# Side-chain substitutions in an antibody Fv against a Pseudomonadaceae dehydratase

Target dehydratase: MSAMPRTFDDLQVDDCLSLSRSISAADVALFAELCGDDNPLHMDDAFAAGTAFGRRVVHGMFSAALISAVHTRLTGPGFVYVGQNLSFKGPVHIGDTLSVEVRVAEKKAAKQVLVCESRVVNQNGVSVVEGRSALKALGAVSLDA

Starting Fv: VH: EVQLVESGGGLVQPGGSLRLSCAASGFSINDYSMHWVRQAPGKGLEWVGLIRPFSGNTIYDPKFQDRATISADNSKNTAYLQMNSLRAEDTAVYYCARGFLSRFDYWGQGTLVTVSS VL: DIQMTQSPSSLSASVGDRVTITCRASRDISNDLNWYQQKPGKAPKVLIYYTDRLQEGVPSRFSGSGSGTDYTLTISSLQPEDFATYYCLQSYEGPFTFGQGTKVEIK

Predicted complex (target, then binder):
């Protein structure tokens, strides 16, 4: 479902969205093929069995990429990422259910930038990713002839 | 606007049961954690448990594990607390709250349950 | 289970005073510490989450600090509307647990 377009002025501090999804083995395989990260820690349970994780872990960047999708749903198509900080707080495994939580924390009117805080949490209430994002409004300035 | 409204409180005899509802509006409970917190008269806040309706996963304080059940009905956008084998010490205002970004950002007004003969 | 020890249990203060309330967790809670304010007959409301993040609409005289097991709520200049009971909550792992509360009373 497409998000409705919103302008910088339409978005307010505390606007928020939470969306949930399950993570499948097929999702991980597709992400690895797309980005080229085929580290056996993510792809091979026998390899991962020799690590502290015990079995494959989902790419941290895959979990973080879900934050981008929720941004699009919250803001609509008129914004672009211009920065992000992330902390990876715990492992994600195939079969986990993740909730992705995003809130507008600040509006920087001069630059037309939203600062959003975000958290990815699993089915057991454990944070797996935390972060902040900066999104710049497209077409935020009227140009005189 | 986000709103939570508890209902189902009232007078209950010892050994009885309660079933409380938390009707939510302004968001889908399916995408959040929903929590129950209670407060006995003149006492502090006590967390009872949560549900994450998307997965159906629940977590309880061990003190309530054997006699509490938290559930959700996504079609009614409502969370429920069922407690059995009630005692006088279960007299409290029961609140529901929405979990978001590791805190309870919205609370209902609470519903009073009195356990007395 | 993680136990939260909050102190003091109560305090008396005058308008304009700096007030400090502390919470100690029995284990490291990785900054997943909230502060709530409750007035009589009302539901609690969150003031601060993740140790030092101020909830929208909460005055800047409220601040939080801490790490590991030790956390602090500070009110820099107490106002008449700040007389209330304050609770900490760890939201790091279930079961989530509140401190016992601190009643801030007018002197």
């Amino acid at each position: 479902m497409s998000a409705m377009p919103r302008t910088f002025d339409d978005l307010q501090v505390d606007d928020c969205l939470s969306l949930s999804r399950s993570i499948s083995a097929a999702d991980v395989a597709l992400f690895a093929e797309l980005c080229g990260d085929d580290n056996p820690l993510h792809m091979d349970d026998a390899f991962a069995a020799g690590t502290a994780f015990g079995r494959r872990v989902v790419h941290g960047m895959f979990s973080a990429a879900l934050i981008s999708a929720v941004h699009t749903r919250l803001t609509g198509p008129g914004f672009v990422y211009v920065g992000q900080n992330l902390s990876f707080k715990g492992p994600v495994h195939i079969g986990d259910t993740l909730s992705v939580e995003v809130r507008v924390a600040e509006k920087k009117a001069a630059k037309q930038v939203l600062v959003c805080e975000s958290r990815v949490v699993n089915q057991n209430g454990v944070s797996v990713v935390e972060g902040r994002s900066a999104l710049k409004a497209l077409g935020a300035v009227s140009l005189d002839a | 606007e986000v709103q939570l409204v508890e209902s189902g409180g009232g007078l209950v005899q010892p050994g009885g049961s309660l079933r409380l509802s938390c009707a939510a509006s302004g968001f889908s409970i399916n995408d959040y954690s929903m929590h129950w917190v209670r407060q006995a008269p003149g006492k502090g806040l006590e967390w009872v448990g949560l549900i994450r309706p998307f997965s159906g996963n629940t977590i309880y304080d061990p003190k309530f594990q054997d006699r509490a059940t938290i559930s959700a009905d996504n079609s009614k956008n409502t969370a429920y607390l069922q407690m059995n084998s009630l005692r006088a010490e279960d007299t409290a205002v029961y609140y529901c709250a929405r979990g978001f970004l590791s805190r309870f950002d919205y609370w209902g007004q609470g519903t009073l349950v009195t356990v007395s003969s | 289970d993680i136990q939260m020890t909050q102190s003091p249990s109560s305090l008396s203060a005058s308008v304009g005073d700096r007030v400090t309330i502390t919470c100690r967790a029995s284990r490291d809670i990785s900054n997943d510490l909230n502060w709530y304010q409750q007035k009589p007959g009302k539901a609690p409301k969150v003031l601060i989450y993740y140790t030092d993040r101020l909830q929208e609409g909460v005055p800047s005289r409220f601040s939080g600090s801490g790490s590991g097991t030790d956390y602090t709520l500070t009110i820099s200049s107490l106002q008449p509307e700040d007389f209330a009971t304050y609770y900490c909550l760890q939201s790091y792992e279930g079961p989530f647990t509140f401190g016992q509360g601190t009643k801030v009373e007018i002197k």

The site was a face of β-strands and adjoining loops. The target's Cys16 to Ser20 formed one stretch, Glu101, Arg103, Glu117 and Arg119 made a charged patch, and Gln123 to Ser127 ran through a loop.

Every structure and binding verdict here is a prediction from a modeled interface, not a measurement. Numbering is sequential along each chain, and each step was compared with the incumbent, the best design up to that point.

## 1. Heavy-chain L101Y

L101Y likely disfavored complex formation, and by a wide margin. Heavy-chain Leu101, in CDR-H3, had hydrogen-bonded through its backbone to target Glu101 while nestling among target Glu101, Arg103, Glu117, Ser118 and Arg119. The tyrosine variant could not be placed reliably, perhaps because its long, rigid ring did not fit that space. Leucine stayed.

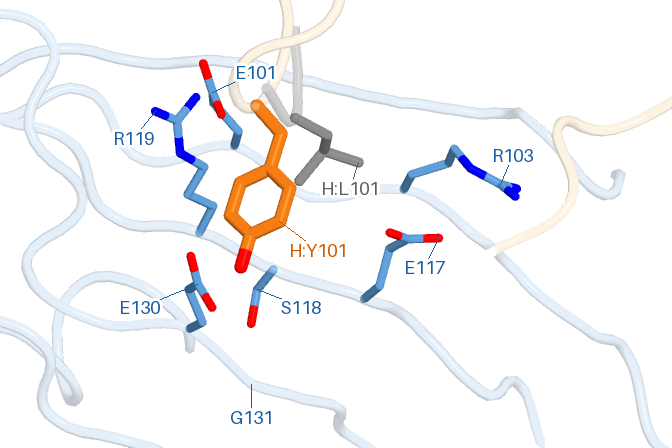
Heavy-chain L101Y overlaid on the earlier pose, with the old side chain gray, the new one orange, and target residues including Glu101, Arg103 and Arg119 blue. Dashes in these pictures mark polar contacts in a single prediction; the text counts only contacts that most of the models share.

## 2. Heavy-chain Y32F

Predicted binding after Y32F was worse than the incumbent's. Either ring at this CDR-H1 position rested against target Ser18. Elsewhere, heavy-chain Ser102 gained contact with target Arg119, and heavy-chain Phe100 lost contact with target Arg103. That loss may have mattered, but the contacts did not reveal a direct role for the hydroxyl. Tyrosine was retained.

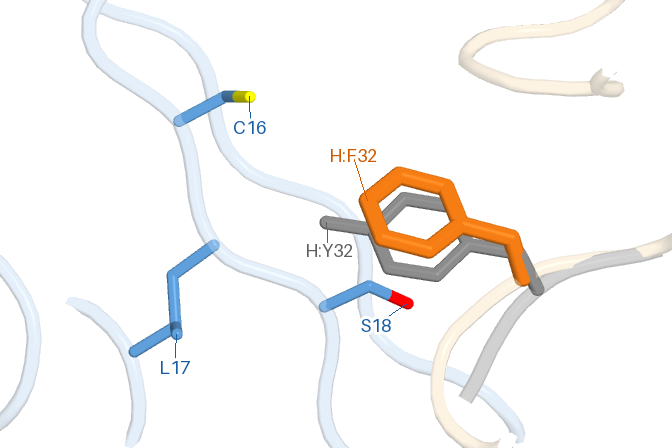
Heavy-chain Y32F beside target Cys16, Leu17 and Ser18.

## 3. Heavy-chain R103Y

The binder bearing R103Y outperformed the incumbent in the prediction and replaced it. The CDR-H3 arginine had sat close to the target's own Arg103, putting two positive charges together. Tyrosine instead lay against that residue and hydrogen-bonded to it, presumably relieving the repulsion.

The pose also shifted. Heavy-chain Arg52 gained a salt bridge to target Glu101 and contact with target Ser99, while heavy-chain Tyr32 moved from target Ser18 to Cys16. Heavy-chain Asp31 lost its packing and backbone hydrogen bond with target Ser18.

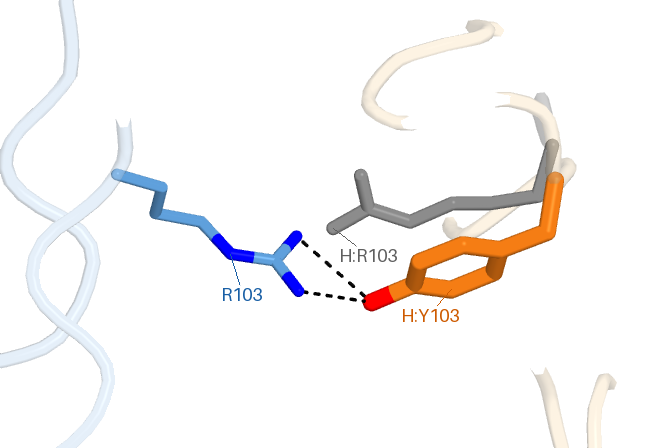
Heavy-chain R103Y beside target Arg103.

## 4. Heavy-chain L101V

The L101V variant was one to drop, with far weaker predicted binding. In the shifted pose, leucine had kept its backbone bond to target Glu101 and its packing against target Glu101, Arg103, Glu117 and Ser118. Valine gave no dependable complex. Being shorter and branched next to the backbone, it may have underfilled the site or distorted the loop.

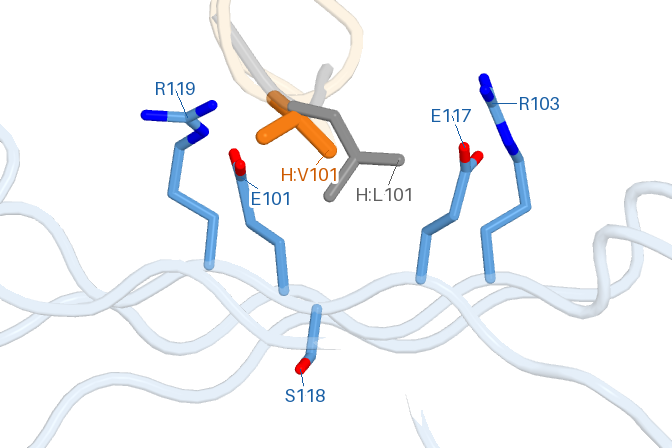
Heavy-chain L101V overlaid on the earlier pose, with target Glu101, Arg103 and Glu117 to Arg119.

## 5. Heavy-chain R52Y

For R52Y, binding was expected to fall sharply, so arginine stayed. This CDR-H2 residue had touched target Ser99 and formed the salt bridge to target Glu101. With tyrosine, the binding mode became uncertain. A neutral ring cannot supply that charge pairing, which plausibly contributed to the loss.

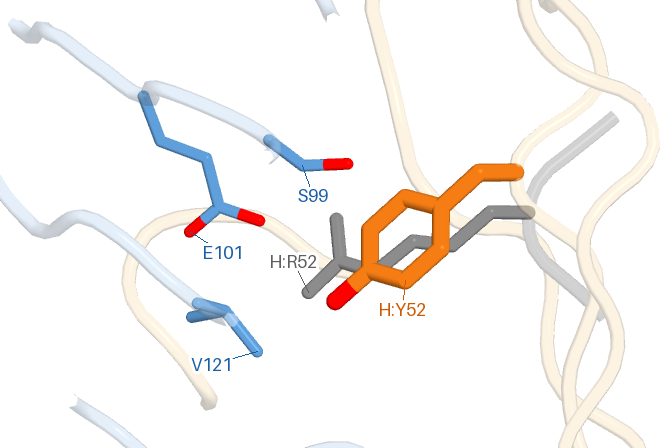
Heavy-chain R52Y with target Ser99, Glu101 and Val121.

## 6. Heavy-chain D31N

D31N likely favored complex formation, and it was carried forward with R103Y. The CDR-H1 aspartate had only grazed target Ser18 since the pose shifted, whereas asparagine settled against target Leu17. The two side chains are similar in size, but a neutral amide is easier to pull out of water, which may have helped it approach the strand.

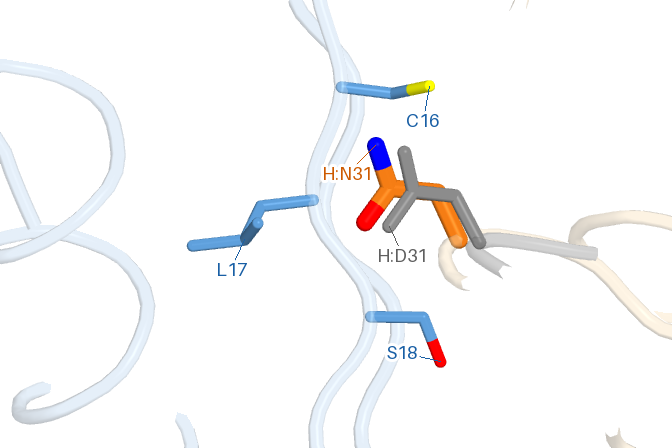
Heavy-chain D31N alongside target Cys16, Leu17 and Ser18.

## 7. Heavy-chain L101I

Modeled binding after L101I was far worse than the incumbent's. Leucine's backbone bond to target Glu101 and its fit within the charged patch gave way to a complex too uncertain to interpret. Isoleucine matches leucine in size and is similarly hydrophobic, so together with the tyrosine and valine results, this pointed to a requirement for leucine's particular shape.

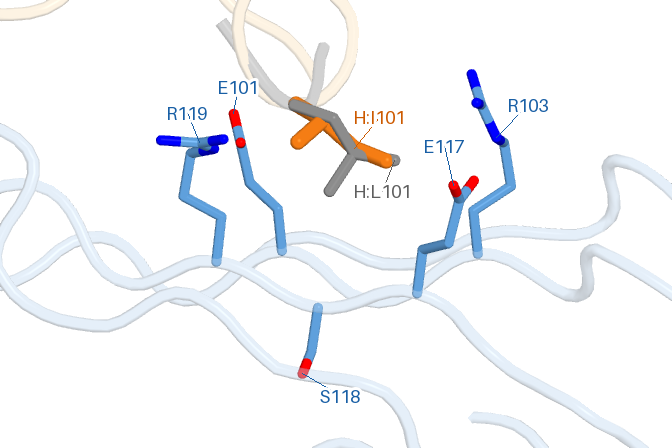
Heavy-chain L101I overlaid on the earlier pose, among target Glu101, Arg103 and Glu117 to Arg119.

## 8. Heavy-chain N31L

The binder bearing N31L was predicted to underperform the incumbent badly. Asparagine had leaned on target Leu17, but the leucine variant found no convincing orientation despite that hydrophobic neighbor. Since both aspartate and asparagine had supported a complex, this position probably needed a small polar group near the strand's backbone. Asparagine remained.

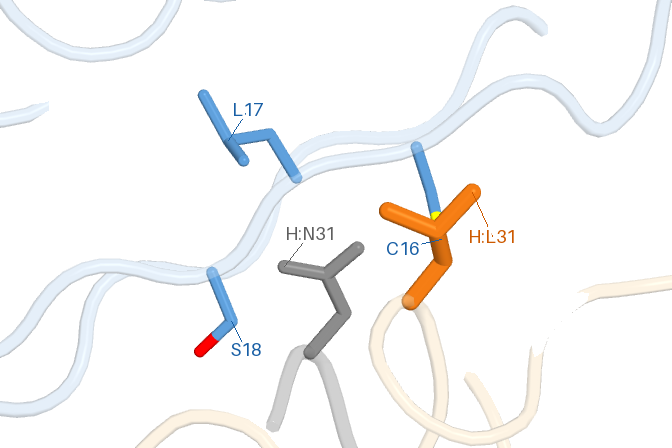
Heavy-chain N31L with target Cys16, Leu17 and Ser18.

## 9. Light-chain F96I

The F96I variant was discarded, as its computed binding was much weaker. Phenylalanine in CDR-L3 had made only glancing contact with target Gly125, yet isoleucine left the Fv without a reliable placement. So faint a contact did not explain the loss. The ring may have supported the neighboring loops, as residues here often do in antibodies.

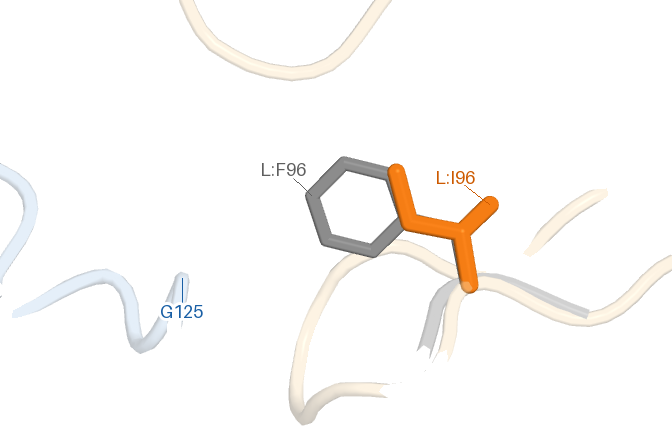
Light-chain F96I overlaid on the earlier pose, near target Gly125.

## 10. Heavy-chain R52K

For R52K, the model expected binding to drop steeply, and the incumbent stood. Lysine kept the positive charge but yielded no trustworthy arrangement to replace arginine's contacts with target Ser99 and Glu101. Charge alone therefore seemed insufficient. Arginine's reach and flat guanidinium group, which both lysine and tyrosine lack, probably mattered too.

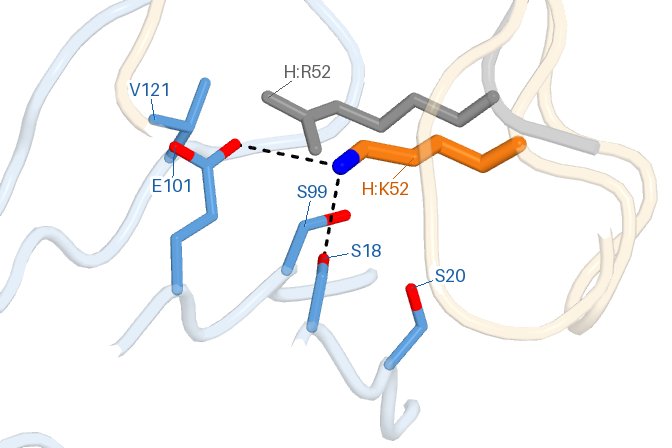
Heavy-chain R52K with target residues including Ser99, Glu101 and Val121.

## 11. Light-chain F96Y

F96Y likely promoted complex formation, and it joined heavy-chain R103Y and D31N in the incumbent. Where phenylalanine had scarcely reached target Gly125, tyrosine pressed against it and hydrogen-bonded to its backbone. Heavy-chain Leu101 also regained contact with target Arg119, and light-chain Tyr50 gained a hydrogen bond to target Lys89. Tyrosine apparently suited this spot by keeping the ring that isoleucine had removed while offering the loop a polar partner.

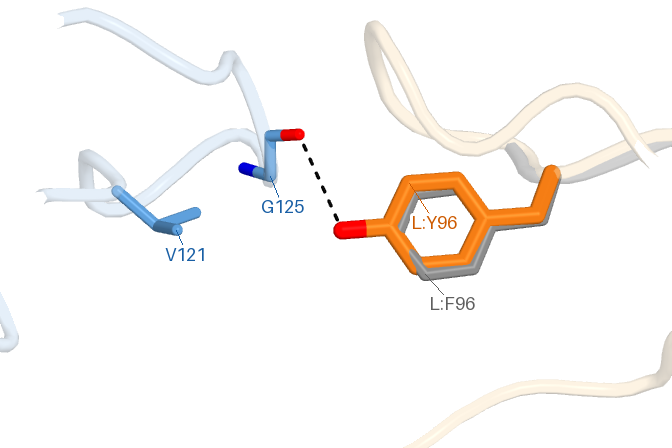
Light-chain F96Y beside target Val121 and Gly125.

## 12. Light-chain S30D

Predicted binding after S30D was on par with the incumbent's, so serine stayed. This CDR-L1 residue had hydrogen-bonded to target Lys89 through both backbone and side chain. Aspartate kept the backbone bond and exchanged the other for a salt bridge and packing. The cost of desolvating a new charge may have canceled the added attraction.

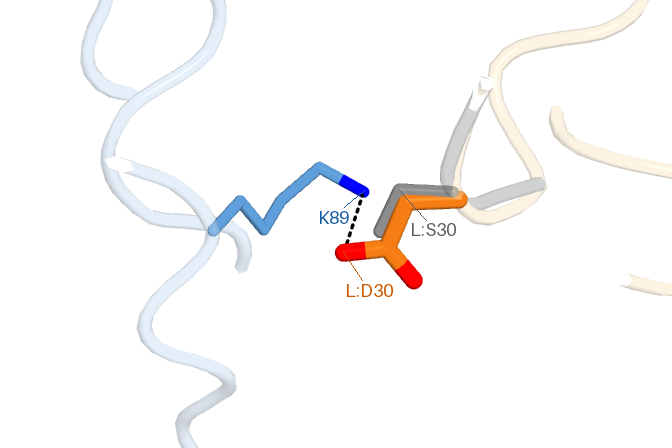
Light-chain S30D next to target Lys89.

## 13. Heavy-chain S102L

The binder bearing S102L performed like the incumbent in the model and was not adopted. The CDR-H3 serine had touched target Arg119 and hydrogen-bonded to it. Leucine gave up the bond but spread across target Arg119, Val121 and Ser127, which looked like an even trade of polar contact for broader packing.

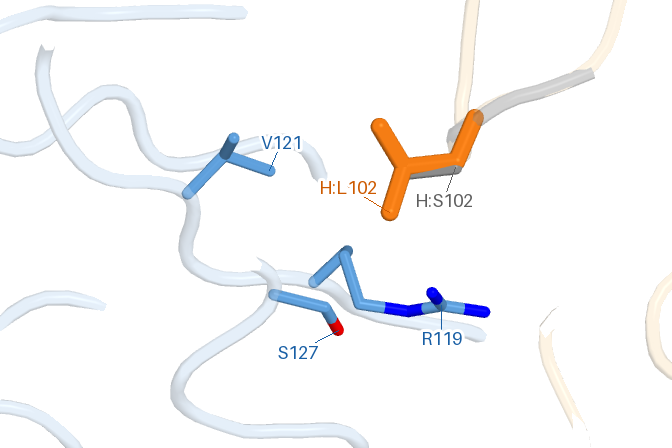
Heavy-chain S102L with target Arg119, Val121 and Ser127.

## 14. Heavy-chain F100L

The F100L variant was set aside, with weaker predicted binding. The CDR-H3 phenylalanine had spanned two target strands, touching Cys16 and Leu17 on one and Glu101, Val102 and Arg103 on the other. Leucine kept target Cys16 and Arg103 and picked up Asp14.

Nearby, heavy-chain Asn31 lost target Leu17 and its bonds to the backbone of target Cys16 and Ser18, though its own backbone now bonded to Ser18. Heavy-chain Tyr32 gained a bond to the backbone of target Asp14, but heavy-chain Asp105 came close to that residue's like charge. The ring may thus have helped position its neighbors as well as covering surface.

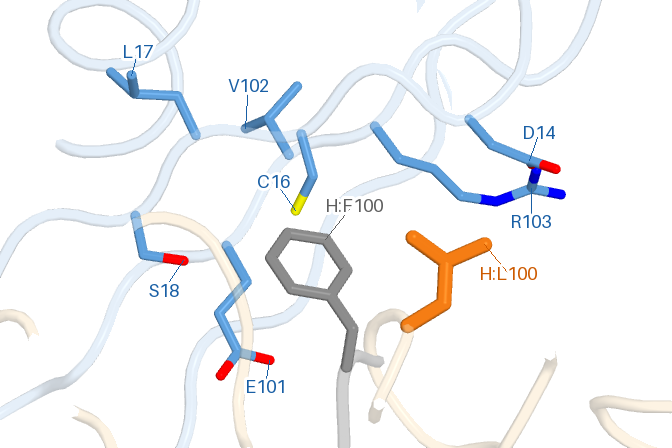
Heavy-chain F100L with target Asp14, Cys16 to Ser18 and Glu101 to Arg103.

## 15. Heavy-chain Y103L

For Y103L, binding was expected to hold, and the incumbent kept its tyrosine. Leucine merely brushed target Arg103, giving up tyrosine's hydrogen bond and close packing. Heavy-chain Phe100 gained contact with target Ser18, while light-chain Ser30 lost a hydrogen bond to target Lys89. The tie suggested that step 3 owed more to removing arginine than to anything specific to tyrosine.

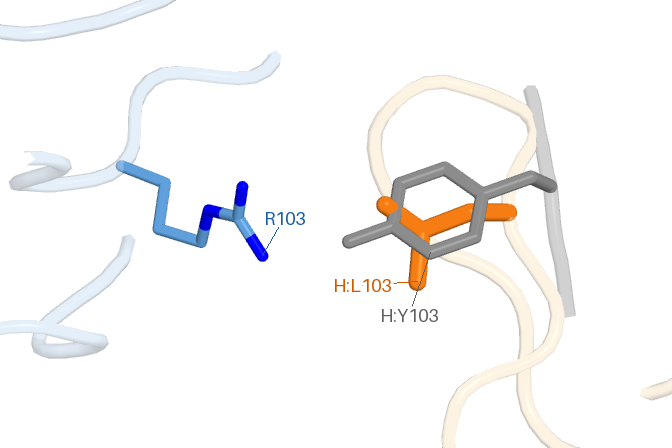
Heavy-chain Y103L beside target Arg103.

## The final design and what this target wants

The best design carried heavy-chain D31N and R103Y plus light-chain F96Y. Its interface was confidently modeled, and its predicted binding was far better than that of the starting Fv.

Final Fv: VH: EVQLVESGGGLVQPGGSLRLSCAASGFSINNYSMHWVRQAPGKGLEWVGLIRPFSGNTIYDPKFQDRATISADNSKNTAYLQMNSLRAEDTAVYYCARGFLSYFDYWGQGTLVTVSS VL: DIQMTQSPSSLSASVGDRVTITCRASRDISNDLNWYQQKPGKAPKVLIYYTDRLQEGVPSRFSGSGSGTDYTLTISSLQPEDFATYYCLQSYEGPYTFGQGTKVEIK

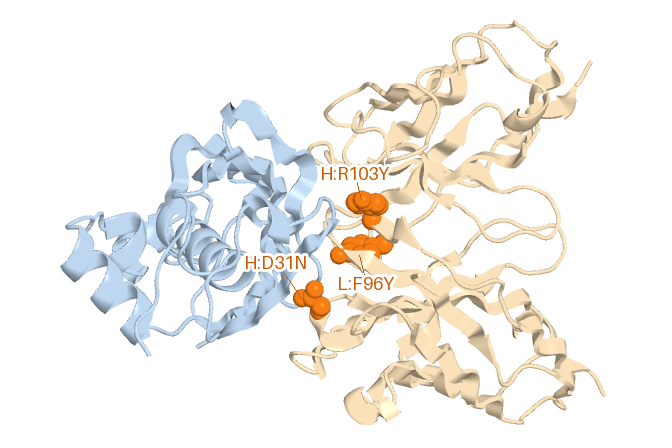
The final complex, with the target pale blue, the binder pale orange and the side chains that differ from the start as orange spheres.

The predictions favored a heavy-chain core of Leu101 in the charged patch, Arg52 paired with target Glu101, and Phe100 bridging two strands. Around it, they preferred a small neutral amide at heavy-chain 31, tyrosine over phenylalanine at heavy-chain 32, and tyrosine at light-chain 96 to reach the backbone of target Gly125. Heavy-chain 103 did best uncharged, with tyrosine and leucine about equal. Heavy-chain 102 tolerated leucine and light-chain 30 tolerated aspartate, neither with any gain.

The predictions argued against a positive charge facing target Arg103, leucine at heavy-chain 31, and loss of the aromatic ring at heavy-chain 100 or light-chain 96. They also disfavored every replacement tried for heavy-chain Leu101 and Arg52, even the seemingly conservative isoleucine and lysine.